Nanobody design against a Halorussus bifunctional nuclease family protein

Target sequence: MDADIDAVRVAMTDDGPVPVIVLAPNDEEGVLPIFIGFEEAVSIARGMEAEDIGRPMTHDLTLDLVEELGGRVTRVVVSALEDNTYIADLHVDTPRGEAVVDARPSDSLALAARTNAPVEVEDDVFESGRRDRDEFDQLQDIKEVVDLEP

Starting nanobody (VHH), numbered sequentially along the chain: QVQLQESGGGLVQAGGSLKLSCTASGLSLSIFGAGWFRQIARKKREFVASIDGIEGNTNYLDSVKGRFIISRDDAKNTLYLQMNSLKPEDTAVYYCAAAITAYSYIDVDEVNYWGQGTQVTVSS

All structures here are predictions, and effects on binding are computed from them rather than measured.

Round 1. The binder receives S30F/G53N. S30 in CDR1 hydrogen-bonds through its backbone to target R131, and G53 in CDR2 grazes target R131 and E135. The pair is predicted to be roughly neutral, so the starting design remains the parent. F30 keeps the backbone bond and N53 only brushes R131, which suggests that neither new side chain adds much.

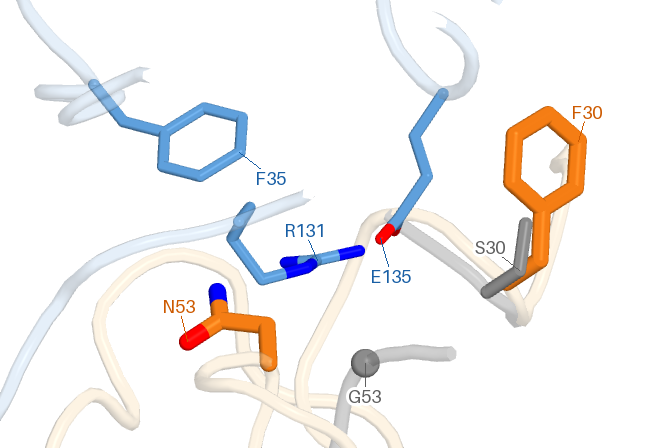
S30F/G53N near target F35, R131 and E135, with the old binder overlaid on the new pose; old side chains are gray, new ones orange and target residues blue. Throughout, dashed lines are the polar contacts of just the one model drawn; some don't hold up in repeat predictions, and the text doesn't count them.

Round 2. I100L/Y113N alters CDR3, where I100 packs against target strand residues V18 and F35, and Y113 both rests on and hydrogen-bonds to target D15. Predicted affinity is far lower, and the parent stays. The variant has no reliable docking position. Leucine may fit the hydrophobic patch differently, or asparagine may be too short to replace the ring beside D15.

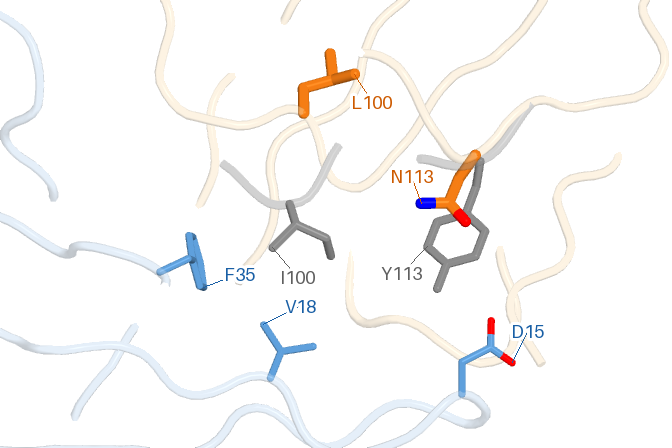
I100L/Y113N overlaid on the parent's pose, with target D15, V18 and F35.

Round 3. Next comes I31N/F32Y/Y103I. Binder I31 touches target F35 and makes a backbone hydrogen bond to R131, while F32 lies against target A11, T13, V18 and F35. In CDR3, Y103 packs on target L81 and N84 and hydrogen-bonds to N84. The combination is predicted to impair binding severely and is dropped. With no dependable complex the cause is uncertain, but both CDR1 substitutions bring polar groups to a largely hydrophobic surface.

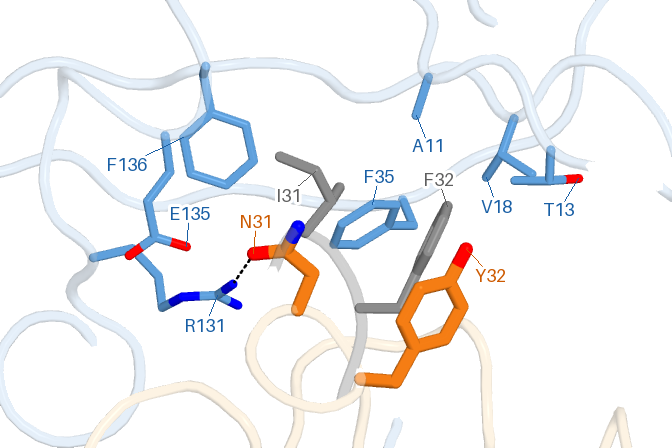
I31N/F32Y with target A11, T13, V18, F35 and R131.

Round 4. A102G/Y103R replaces binder A102, which lightly touches target P33, F35, G129 and R131, and Y103, the partner of target L81 and N84. These substitutions are predicted to be deleterious and are not kept. G102 gains a backbone hydrogen bond to R131. R103 still packs on L81 and N84 and bonds to N84, but the bond to that residue's backbone is gone. A charge beside L81, or a loop loosened by glycine, could explain the decline.

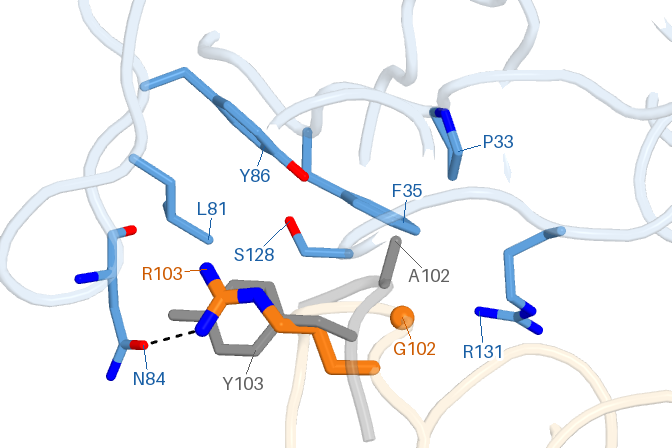
A102G/Y103R with target P33, F35, L81, N84 and R131.

Round 5. In L27S/S30R/G53L, the outgoing binder residues are L27, which packs on target T13, S30, with its backbone bond to target R131, and G53, at the edge of the contact. Predicted affinity falls sharply, leaving the parent unchanged. No trustworthy pose emerges. Serine may give up the packing on T13, and arginine may be unwelcome near R131, though the leucine could also contribute.

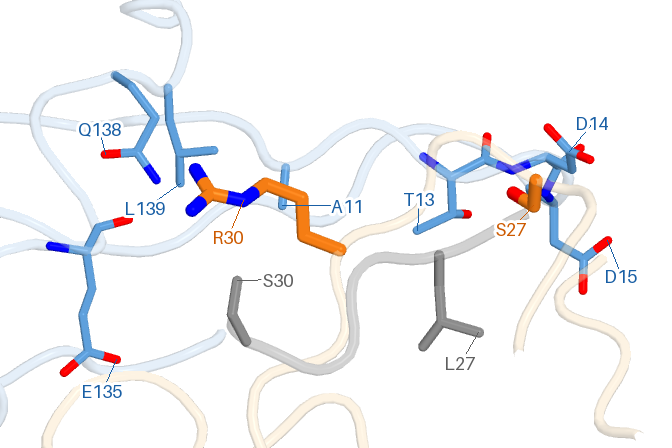
L27S/S30R overlaid on the parent's pose, with target T13, D14, D15 and E135.

Round 6. I31V/F32L shrinks two binder side chains that meet target F35, with F32 also covering A11, T13 and V18. This is predicted to impair binding greatly, and the variant is discarded. Its placement on the target is uncertain. Both residues stay hydrophobic, so size and shape may matter: leucine probably cannot cover the strand surface as a flat ring does.

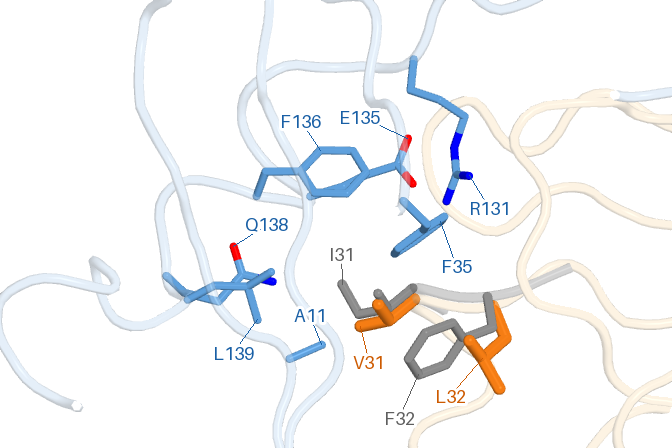
I31V/F32L overlaid on the parent's pose, with target A11, F35, R131 and F136.

Round 7. G26Y/I54N/I100Y changes all three CDRs. Binder G26 shares a backbone-to-backbone hydrogen bond with target D14, the backbone of I54 bonds to target E135, and I100 sits on target V18 and F35. The set is predicted to be strongly deleterious, so the parent holds. The model cannot place the variant confidently. Tyrosine could distort the backbone at binder position 26 or crowd the patch at 100, and the role of I54N is unresolved.

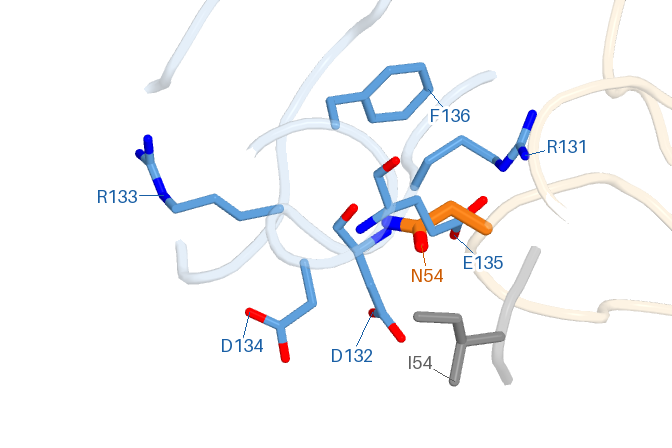
I54N overlaid on the parent's pose, with target R131, D134, E135 and F136.

Round 8. S30I/Y103K replaces the serine whose backbone bonds to target R131 and the tyrosine lying on target L81 and N84. Predicted affinity is much lower, and neither substitution is retained. There is no credible pose to inspect. Lysine, like arginine in round 4, may suit the L81 surface poorly, although the branched isoleucine could also disturb CDR1.

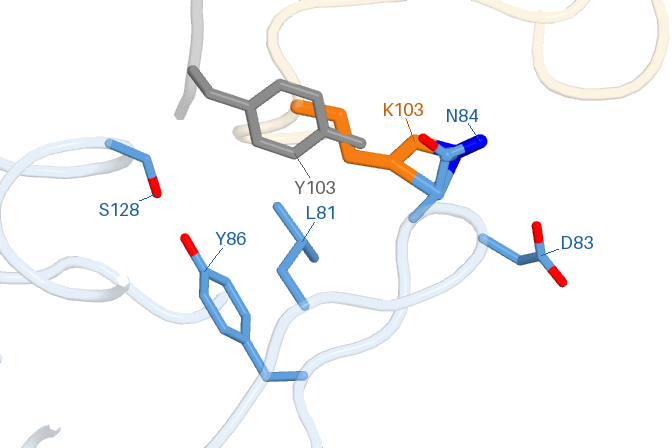
Y103K with target L81, D83, N84 and Y86.

Round 9. Y105L/Y113W involves binder Y105, which has no consistent target contact, and Y113, which packs on and bonds to target D15. The pair is predicted to improve binding substantially and becomes the parent. L105 makes no lasting contact either, while W113 keeps a hydrogen bond to D15 without the packing. Framework residue V2 now packs on target D14 and bonds through its backbone to D15, although F32 loses target A11. The indole may help seat the binder's N-terminus on this loop, but an indirect effect of L105 cannot be excluded.

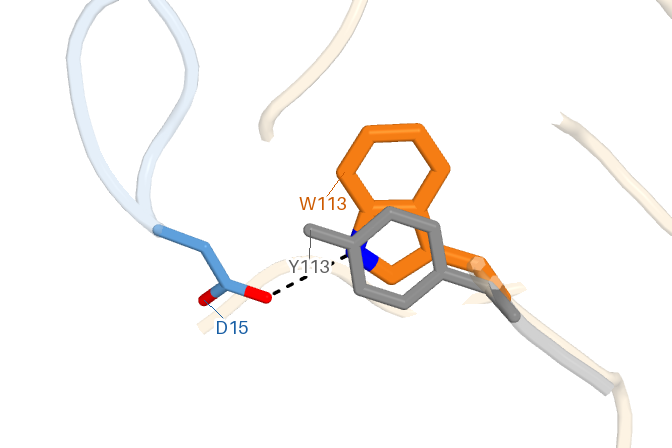
Y113W beside target D15.

Round 10. The substitutions are I31P/D52H/G53K. In the parent, I31 packs on target F35, F136 and L139 and bonds through its backbone to R131. Binder D52 and G53 only skim target R131, with G53 also near E135. A large drop in predicted affinity rules the variant out, and its binding mode is unresolved. Proline may bend CDR1 and lose hydrophobic contact, while the CDR2 changes make the charge beside R131 more positive.

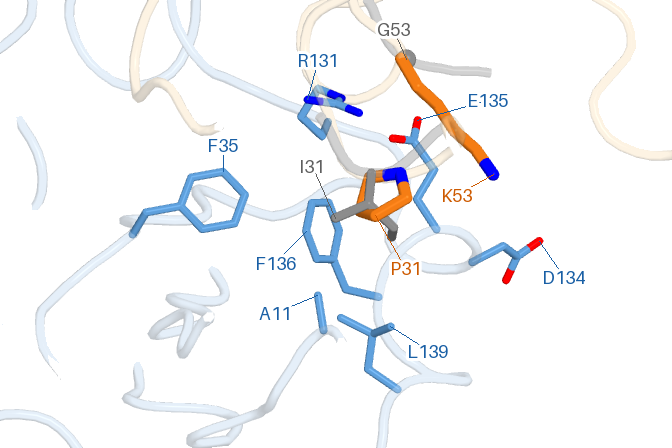
I31P/G53K overlaid on the parent's pose, with target F35, R131, E135, F136 and L139.

Round 11. D107S/V108E/W113Y changes two CDR3 residues with no regular target contact, along with the tryptophan bonded to target D15. The changes are predicted to impair binding, so the round 9 design stays. Y113 bonds to and packs on D15, F32 regains target A11, and Y103 picks up target I34 and the F35 backbone. However, V2 loses its round 9 gains and L27 leaves target T13. This supports a role for W113 in seating the N-terminus, without isolating it.

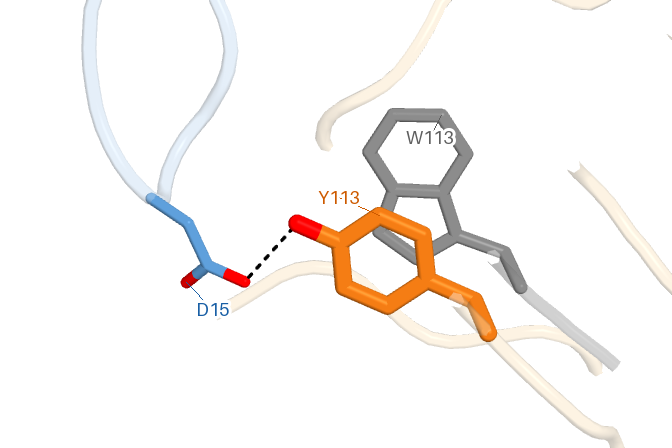
W113Y beside target D15.

Round 12. G26L/Y103F replaces the glycine paired with the backbone of target D14, and the tyrosine that now packs on target L81, N84 and Y86 and bonds to the N84 backbone. Together they are predicted to be highly deleterious and are set aside. No well-defined complex results. Phenylalanine removes only a hydroxyl, whereas leucine restricts a backbone that may need glycine's freedom, making G26L a plausible but unproven cause.

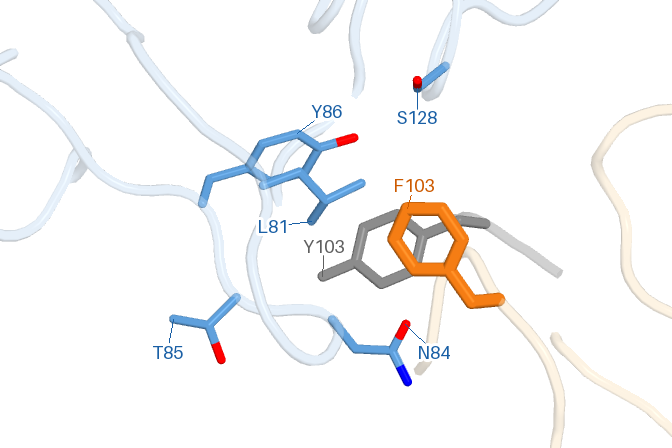
Y103F with target L81, N84, T85 and Y86.

Round 13. I31V/Y103N shortens binder I31, which contacts target F35, R131, F136 and L139, and Y103, which spans target L81, N84 and Y86. Predicted affinity is higher, and this variant becomes the parent. V31 packs only on F136, and N103 hydrogen-bonds to Y86. Binder S104 gains a backbone bond to N84, and F32 again reaches target A11. The contacts do not clearly explain the gain, though a smaller residue at 103 may let CDR3 settle against N84. That valine is tolerated here points to F32L as the likelier problem in round 6.

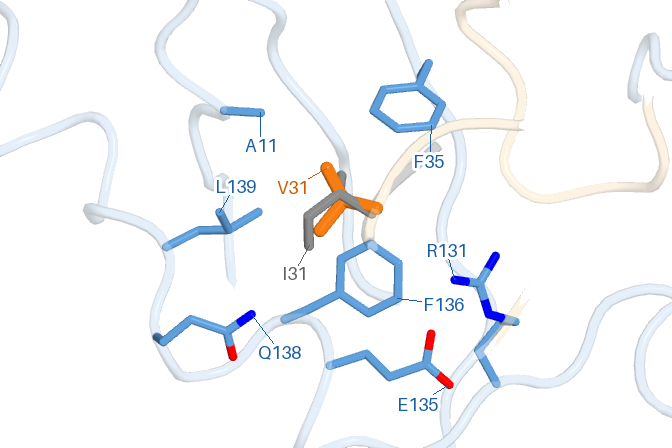
I31V with target A11, F35, R131, F136 and L139.

Round 14. L27V/V31A/N103D alters the binder's contacts with target T13, F136 and Y86, respectively. It is predicted to impair binding severely and is not adopted. The variant lacks a convincing pose. The shorter CDR1 side chains may no longer reach their partners, and aspartate brings a negative charge to an already acidic target.

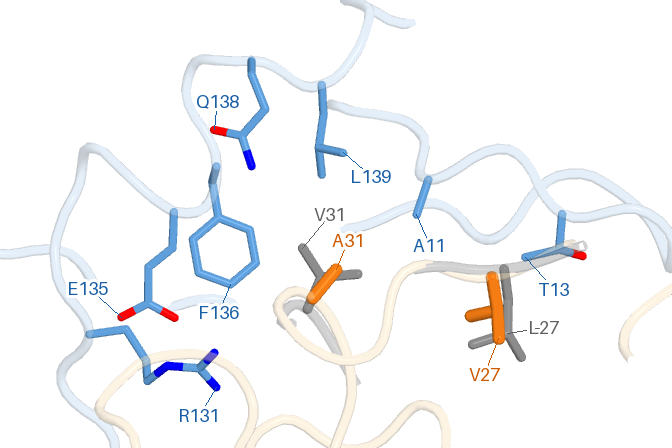
L27V/V31A overlaid on the parent's pose, with target A11, T13, F136 and L139.

Round 15. In V31I/I54R/N103L, binder V31 starts out against target F136, I54 packs on and makes a backbone bond to target E135, and N103 bonds to target Y86. The trio is predicted to be beneficial and is carried forward as the parent. I31 reaches both F136 and L139, and L103 packs on L81, N84 and Y86. R54 has no persistent contact, so no salt bridge accounts for the result. Fuller hydrophobic packing is the likely reason, though the individual contributions are unknown.

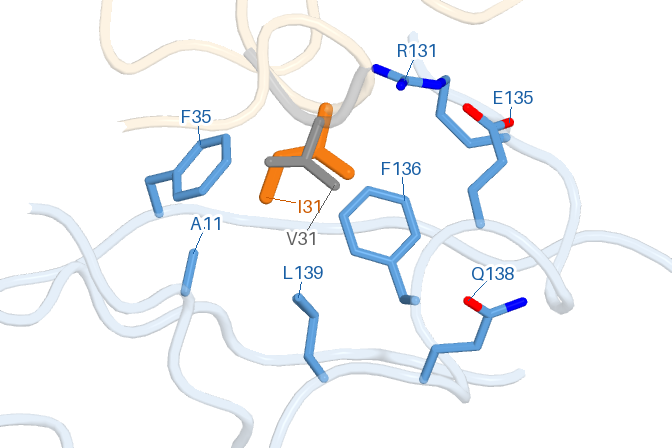
V31I with target F35, R131, F136 and L139.

Round 16. S30A/W113V replaces binder S30, whose backbone bonds to target R131, and W113, which bonds to target D15. Predicted affinity is far lower than for the parent, which is retained. The docking is too uncertain to interpret. Alanine can still offer a backbone bond, whereas valine has neither a ring nor a side-chain hydrogen-bond donor, so W113V is the more likely cause.

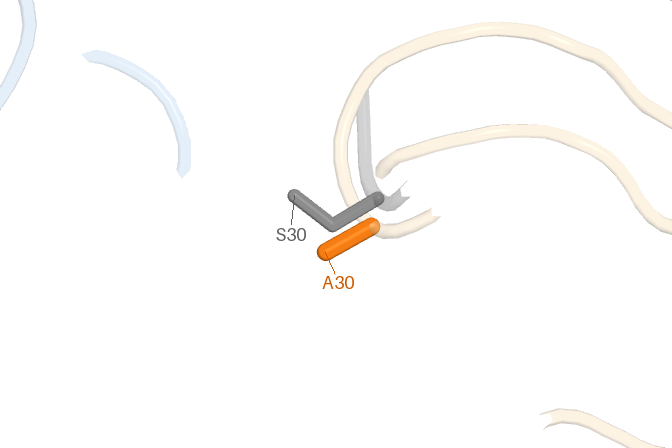
S30A overlaid on the parent's pose, with no target residue near enough to draw.

Round 17. F32V/L103E changes binder F32, lying on target T13, V18 and F35, and L103, lying on target L81, N84 and Y86. The pair is predicted to be very deleterious and is rejected. No reliable complex is obtained. Valine would probably leave much of the strand surface uncovered, and glutamate would put a charge against L81 and Y86.

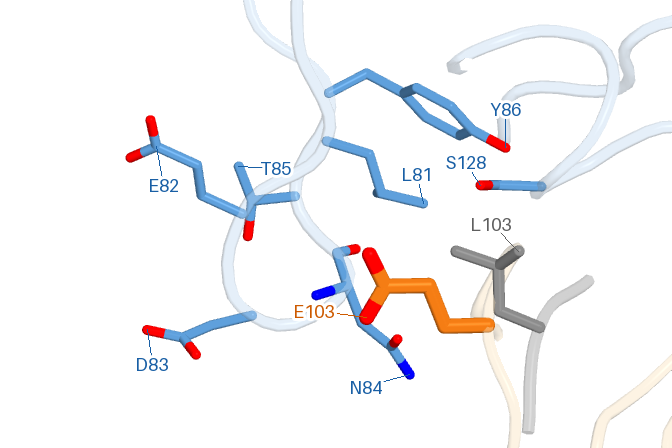
L103E overlaid on the parent's pose, with target L81, E82, D83, N84 and Y86.

Round 18. I31D/R54D puts aspartate in place of binder I31, which packs on target F136 and L139, and R54, which has no stable partner. This is predicted to impair binding greatly, and the parent stands. The pose is again undetermined. D31 would bring a carboxylate to a hydrophobic patch, and D54 may be repelled by target E135 and its acidic neighbors.

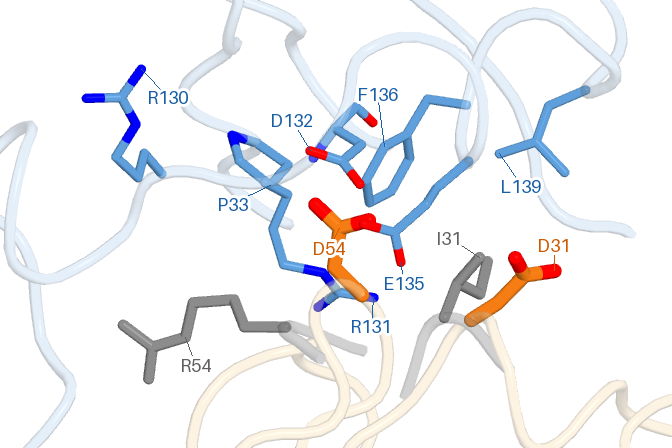
I31D/R54D overlaid on the parent's pose, with target R131, D132, E135, F136 and L139.

The best design is that of round 15, which differs from the start by I54R/Y103L/Y105L/Y113W. Its predicted affinity is much higher than the starting design's, and its interface is modelled with confidence.

Final sequence: QVQLQESGGGLVQAGGSLKLSCTASGLSLSIFGAGWFRQIARKKREFVASIDGREGNTNYLDSVKGRFIISRDDAKNTLYLQMNSLKPEDTAVYYCAAAITALSLIDVDEVNWWGQGTQVTVSS

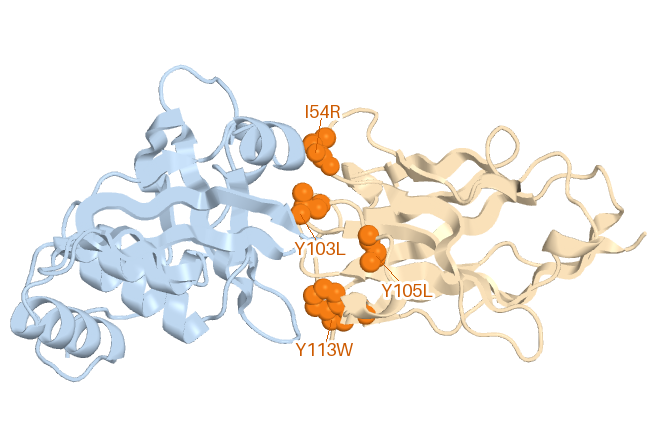
The whole final complex, with the target pale blue, the binder pale orange and side chains that differ from the start as orange spheres.

The predictions favor hydrophobic cover for the target's strands and the nearby F136 and L139. Binder F32 and I100 share target V18 and F35, with A102 against P33 and F35, and every variant replacing F32 or I100 fares much worse. Binder position 31 suits isoleucine or valine against target F136. Position 103 suits an uncharged residue, with leucine on target L81, N84 and Y86 in the best design, while binder S104 and E110 hydrogen-bond to N84.

At the target's T13–D15 loop, the predictions favor binder L27 for packing, G26 for a backbone bond, and an aromatic hydrogen-bond donor at 113, probably best tryptophan, alongside contacts from Q1 and V2. Target R131 is held by the backbones of binder S30 and A102, and no direct contact with E135 appears necessary.

The changes to avoid, on these predictions, are charge at binder position 103, polar residues, proline or alanine at 31, bulk at 26, and smaller side chains at 27, 32 or 113. Every round combines substitutions, so these preferences are inferred from recurring patterns.